## The starting design

The starting design is a helical minibinder of 79 residues, and its target is the head-tail joining protein from an unclassified Sphingobium.

Target: MRPDEEAALADIRAAFSETVIYTGAGLASKPIPAVRMEDGAPAFQGAGSTLRKITFEIAQADLPSEPRKGDLLVSDGVECKVIDRTRRDDVAAWWLVVQA

Starting binder: SREELEKMASILEKVIFLLKIIEKKAEGEEKEEAKELIKQLKEILDKVKNKGIEPTEKEMKIIKRSVASILKNRGIIFQ

This is the structural model for those sequences.
């Protein structure tokens, strides 16, 4: 992996981080940075498909232990529940799928 | 402010840089998405860098979609 590619990715992650309030993995309602990766679902999904799959990327360093299903994440005032997790050691992060 | 516009321009250049790597290495839908996003981002970058115009809400959605694409496809970038 080239250093300039790694540096660009780090700058992008930092620029698009938001603060979420996380409960779980050793945290109690703690503000931590996260990057929202909402799928660009087409507008065709209609009312019955308003349940969005939202994925947050959170640095491993910001979580004292492993996140688990059922952990809580508040983003922009909306409380979401972690329903899936993926460990991303390549960028020292977790991908957490959440559902409101 | 000018400082925020310069930071946005710098970030847009980095997003385009990584998307060009995805465009070169990816195939199919991921490649075509990268091509379209690069085209749209270059227009946004021109407005920010050369005209001092902040991205609109629609343009910010394009930028965020591009960031999500980079994060989801970084296995391709780092091959």
């Amino acid at each position: 992996m080239r250093p300039d590619e790694e540096a660009a990715l780090a700058d992008i992650r930092a620029a698009f981080s938001e603060t979420v309030i996380y409960t779980g993995a050793g945290l109690a309602s703690k503000p931590i940075p996260a990057v929202r990766m909402e799928d660009g679902a087409p507008a065709f999904q209609g009312a019955g498909s308003t349940l969005r799959k939202i994925t947050f990327e959170i640095a491993q360093a910001d979580l004292p232990s492993e996140p688990r299903k059922g952990d809580l994440l508040v983003s922009d005032g909306v409380e979401c529940k972690v329903i899936d997790r993926t460990r991303r050691d390549d960028v020292a992060a977790w991908w957490l799928v959440v559902q409101a | 402010s000018r400082e925020e516009l310069e930071k946005m321009a710098s970030i847009l250049e980095k997003v385009i840089f990584l998307l060009k790597i995805i465009e070169k290495k990816a195939e199919g839908e991921e490649k075509e998405e990268a091509k379209e996003l690069i085209k749209q981002l270059k227009e946004i970058l021109d407005k920010v860098k050369n005209k001092g115009i902040e991205p609109t809400e629609k343009e910010m959605k394009i930028i965020k979609r591009s960031v999500a694409s980079i994060l989801k496809n970084r296995g391709i970038i780092f091959q």

Every structure and binding outcome here is computed, and nothing is measured.

The binder docks through helices 1 and 3. On helix 1, I11, K14, V15, F17, L18 and I21 lie along the target's helical stretch from D4 to F16. On helix 3, I63, K64 and V67 gather around target F16, while A68 and L71 meet target M37. Binder K72, R74 and F78 complete the interface.

## Variant 1: K58E

Binder K58, on helix 3, has no steady contact with the target. Binding is examined for K58E, and the predicted result is parity with the starting design. The glutamate finds no partner either, which probably explains why reversing the charge matters little. The start remains the running best.

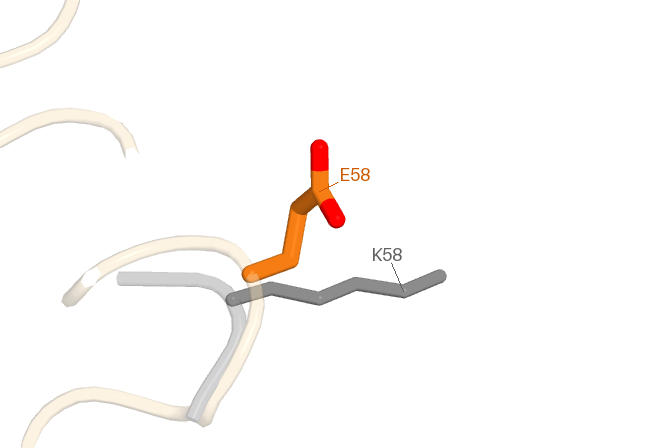
K58E, with the old side chain gray and the new one orange; target residues, otherwise blue, are too distant to be drawn. Only one of the repeated predictions is pictured each time, with dashes for its possible hydrogen bonds; a bond that most other predictions lack is treated as absent in the text.

## Variant 2: K72M

Binder K72, on helix 3, forms a salt bridge with target D39. The K72M variant, modelled in complex, seems no different as a binder and is not kept. Methionine rests against target M37 and W95, while binder R74 gains target L9 and binder F78 loses target E5. Hydrophobic packing may roughly repay the lost salt bridge.

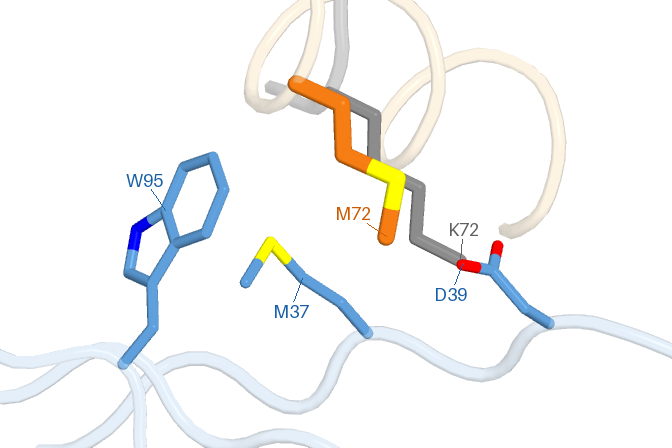
K72M beside target M37, D39 and W95.

## Variant 3: L18P

Binder L18, on helix 1, sits against target E5, A8 and L9. When it comes to L18P, predicted binding gets far worse, and the swap is dropped. No reliable pose emerges. Proline lacks a backbone amide hydrogen, so it probably disrupts the helix as well as removing leucine's packing.

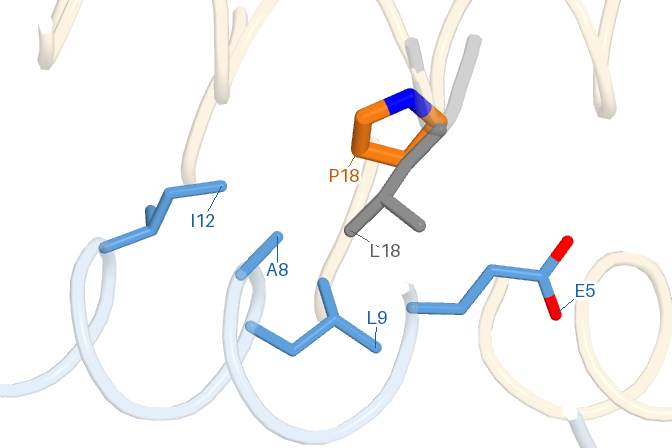
L18P with target E5, A8, L9 and I12.

## Variant 4: R74Q

Binder R74, on helix 3, forms a salt bridge with target E57, touches target V91 and lies near the positive target R88. For R74Q, the computed result is a gain over the running best. Glutamine hydrogen-bonds to target R13 and E57 and meets target L9. It likely helps by keeping polar contacts while removing charge repulsion. R74Q is carried forward.

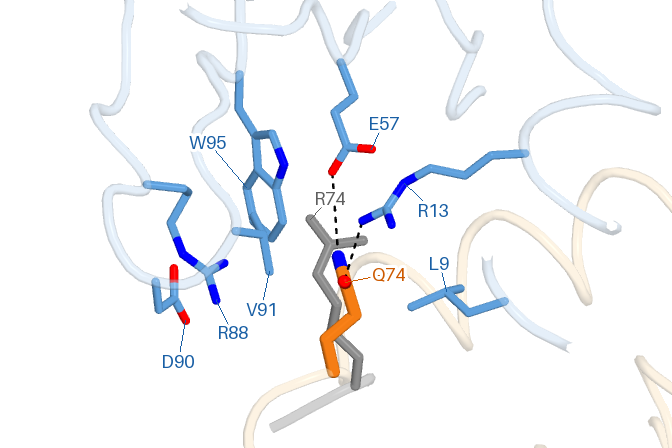
R74Q among target L9, R13, E57, R88 and V91.

## Variant 5: K14H and K64W

Binder K14, on helix 1, lies against target A8, D11 and I12, with a salt bridge to the aspartate. Binder K64, on helix 3, leans on target F16. Modelled with both swaps, the variant is seemingly a weaker binder, and neither is kept. Histidine retains the same neighbours but trades the salt bridge for a hydrogen bond, and tryptophan still meets target F16. Losing the charge pair may matter, though either swap could be responsible.

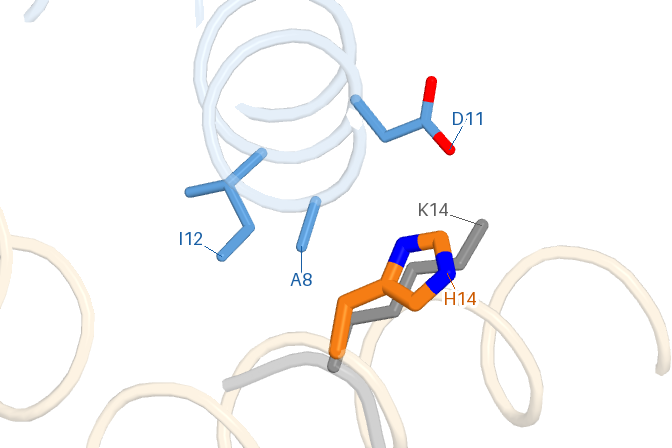
K14H with target A8, D11 and I12.

## Variant 6: K7A

Binder K7, on helix 1, makes no lasting target contact. With K7A, predicted binding stays where it was. Alanine is also out of contact, so this side chain seems dispensable, although binder K72 picks up target M37. The running best is unchanged.

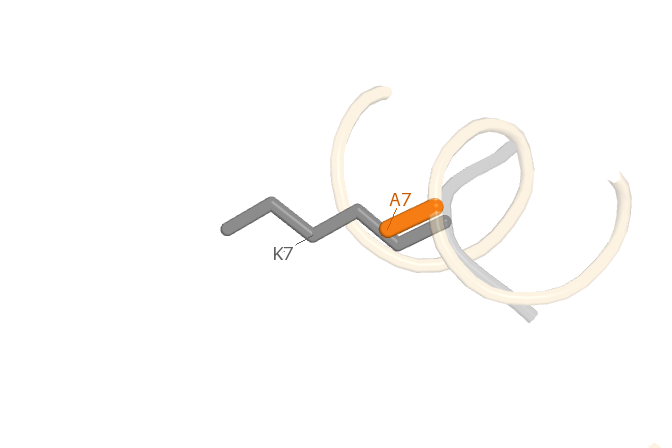
K7A, with no target residue near enough to draw.

## Variant 7: I63L and V67F

On helix 3, binder I63 touches target F16, and binder V67 touches target I12 and F16. Binding is examined for the pair of swaps, and the prediction is a large loss, so both are dropped. The new residues keep those partners, and phenylalanine adds target R13. However, binder I11, A68 and L71 lose target D11, M37 and R13, respectively. The bulky ring may wedge the surfaces apart, but this variant alone cannot separate the swaps.

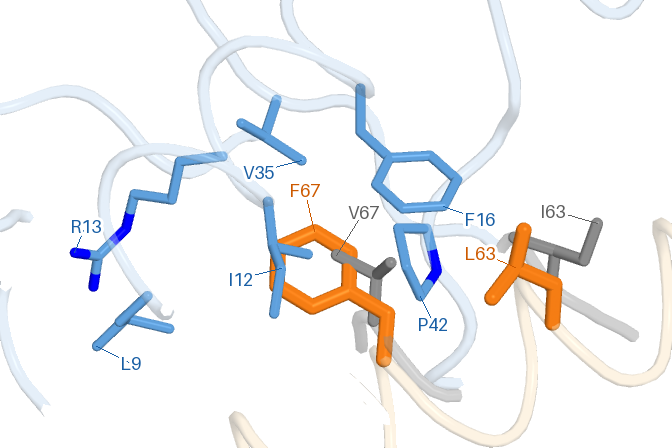
V67F and I63L near target I12, R13 and F16.

## Variant 8: K64V

Binder K64 rests on target F16. The K64V variant, modelled with the target, appears to bind more weakly and is set aside. Valine only grazes that ring. It is probably too short to replace lysine's long aliphatic stem, and its branching also suits a helix less well.

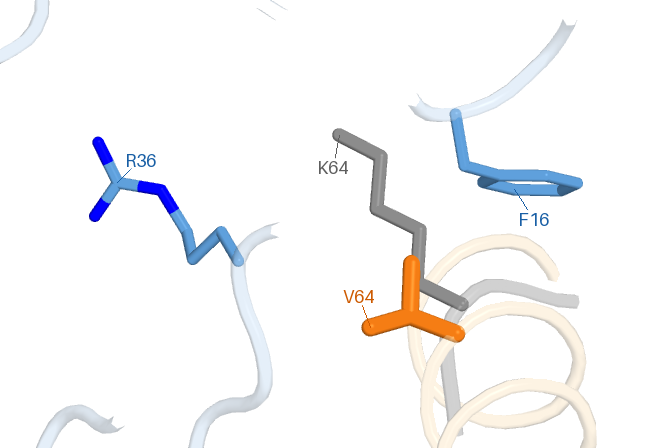
K64V with target F16 and R36.

## Variant 9: I63L

Binder I63, which contacts target F16, is now swapped alone. When it comes to I63L, predicted binding holds level, and the running best stands. Leucine keeps that contact, though binder I11 again loses target D11. This points to V67F, alone or in combination, as the source of the loss in variant 7.

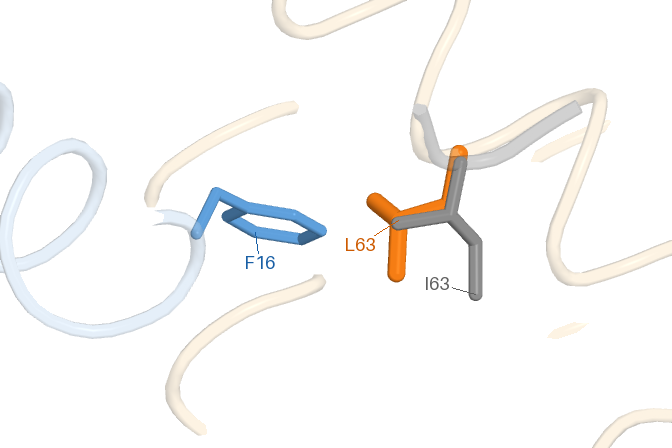
I63L beside target F16.

## Variant 10: A68V and L71A

On helix 3, binder A68 touches target M37, and binder L71 nestles against target R13, V35 and M37. For this double swap, the computed result is a large loss relative to the running best. Neither new residue holds a steady target contact. Removing leucine may empty a hydrophobic site, and valine may crowd a close approach, but their shares are unknown. Both swaps are discarded.

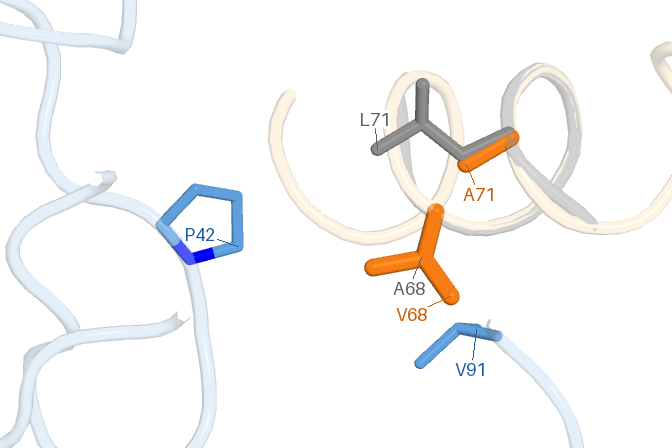
L71A and A68V, with the old binder laid onto the new pose and target P42 and V91 drawn.

## Variant 11: L18F

Binder L18 contacts target E5, A8 and L9. The modelled L18F variant is seemingly no different as a binder and is not adopted. Phenylalanine keeps these partners and adds target I12, while binder K14, F17 and I21 lose packing against target D11, D4 and E5, respectively. The gains and losses plausibly cancel.

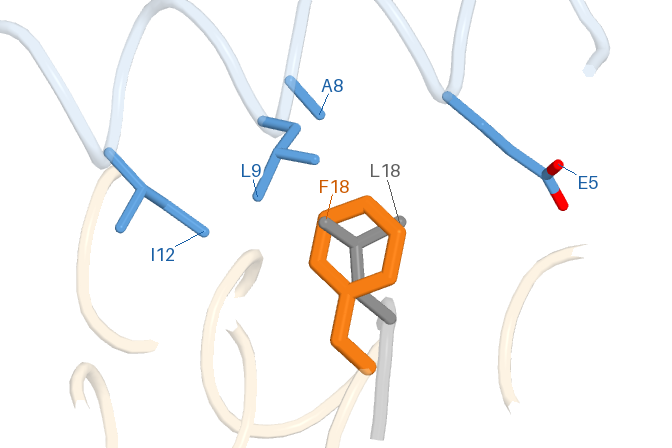
L18F against target E5, A8, L9 and I12.

## Variant 12: L18H

The same binder leucine, on target E5, A8 and L9, now becomes histidine. With L18H, predicted binding gets much worse, so leucine stays. Histidine hydrogen-bonds to the backbone of target E5 and touches target A8 but loses target L9, and binder F17 loses target D4. Since phenylalanine is tolerated, polarity is a likelier cause than ring size.

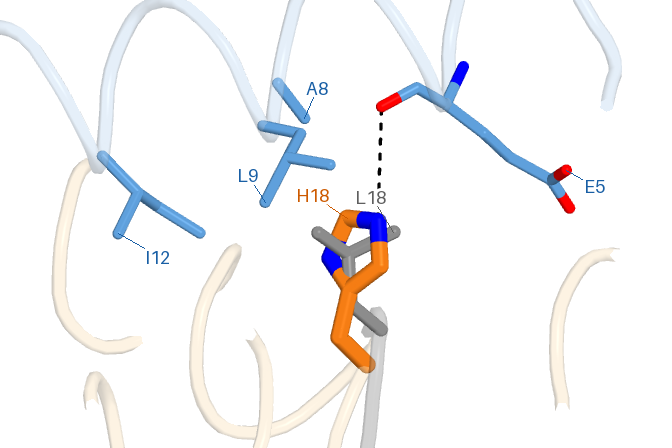
L18H with target E5, A8, L9 and I12.

## Variant 13: K72Q

Binder K72 still pairs with target D39. Binding is examined for K72Q, and the prediction is parity with the running best, which is retained. Glutamine only brushes target M37, E38, D39 and W95, suggesting that the salt bridge contributes little overall.

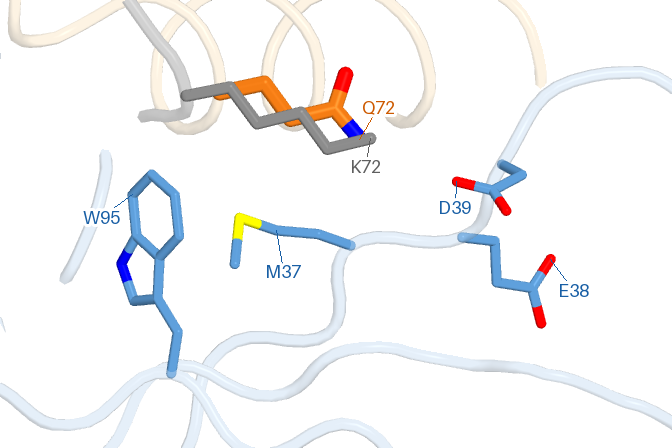
K72Q near target M37, E38, D39 and W95.

## Variant 14: K72F

Phenylalanine now replaces binder K72, the partner of target D39. The K72F variant, modelled in complex, is seemingly a stronger binder. The ring settles against target M37, T55 and W95. A broad, rigid side chain probably covers this largely nonpolar patch better than methionine or glutamine does. K72F joins R74Q in the running best.

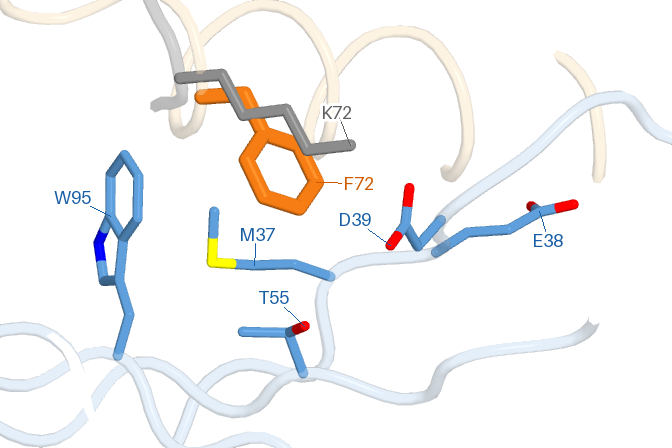
K72F with target M37, D39, T55 and W95.

## Variant 15: E33R and F78L

Binder E33, on helix 2, has no steady target partner, while binder F78, on helix 3, touches target M1, E5 and L9. When it comes to this pair of swaps, predicted binding gets better, and both are carried forward.

The new arginine stays out of contact, and leucine meets target R2 and L9. Binder I77 gains target E5, and binder Q79 makes a backbone hydrogen bond to target R2. Against that, binder K25 nears the like-charged target R2, and binder K14 and L71 lose target I12 and R13, respectively. The smaller leucine may let the binder's tail settle closer, but neither swap is tested alone.

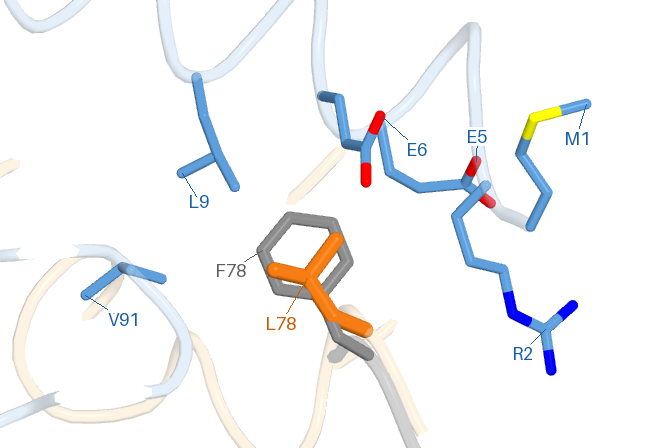
F78L among target M1, R2, E5 and L9.

## Variant 16: E57K and A68S

On helix 3, the binder's own E57 has no stable target contact, and its A68 touches target M37. For these swaps, the computed result is parity with the running best, and neither is kept. Lysine finds no partner. Serine retains target M37 and hydrogen-bonds to the backbone of target E38, while binder F72 gains target D39. The new bond may only repay the cost of taking the hydroxyl out of water.

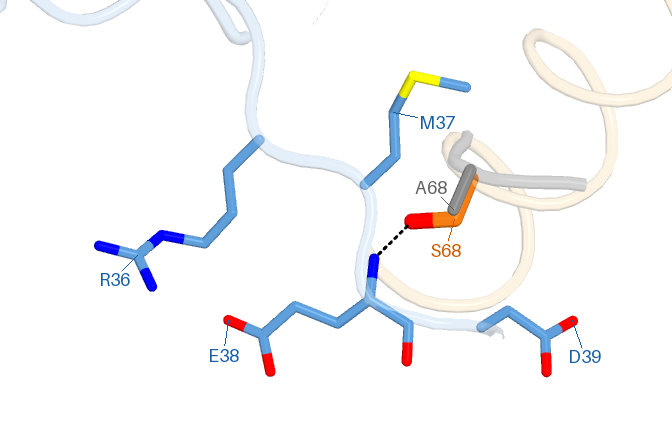
A68S beside target R36, M37, E38 and D39.

## The final design

The overall best is variant 15, which carries E33R, K72F, R74Q and F78L. It is predicted to bind far better than the start, and its interface is modelled with confidence.

Final binder: SREELEKMASILEKVIFLLKIIEKKAEGEEKERAKELIKQLKEILDKVKNKGIEPTEKEMKIIKRSVASILFNQGIILQ

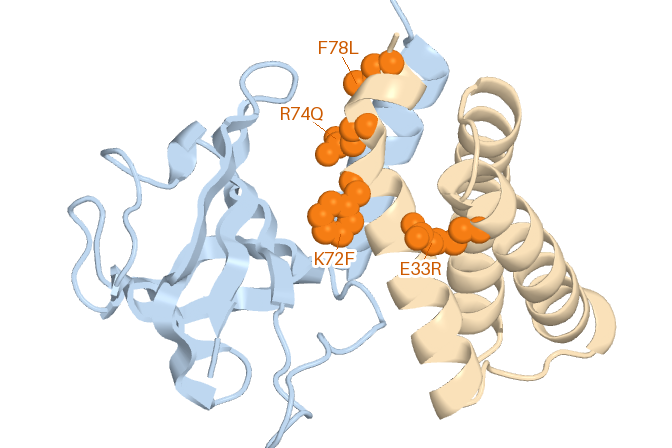
The whole final complex, with the target pale blue, the binder pale orange and side chains that differ from the start as orange spheres.

## What this target wants

On binder helix 1, the predictions favor a nonpolar face against the target's helix, with leucine or phenylalanine at position 18 and neither proline nor histidine. Keeping binder K14 opposite target D11 looks prudent, though its role is not isolated.

On binder helix 3, they favor isoleucine or leucine at 63, lysine over valine at 64, and compact valine over phenylalanine at 67, all around target F16. Near target M37, they favor a small alanine or serine at binder position 68 together with leucine at 71.

Further along the binder, phenylalanine is favored at 72, against target M37, T55 and W95. Neutral glutamine is favored at 74, where target E57 sits among arginines. Both replace salt bridges, so a charge pair is best judged with its surroundings. Binder L78 is favored in combination with R33, while single swaps away from the interface, at binder positions 7 and 58, leave predicted binding about the same.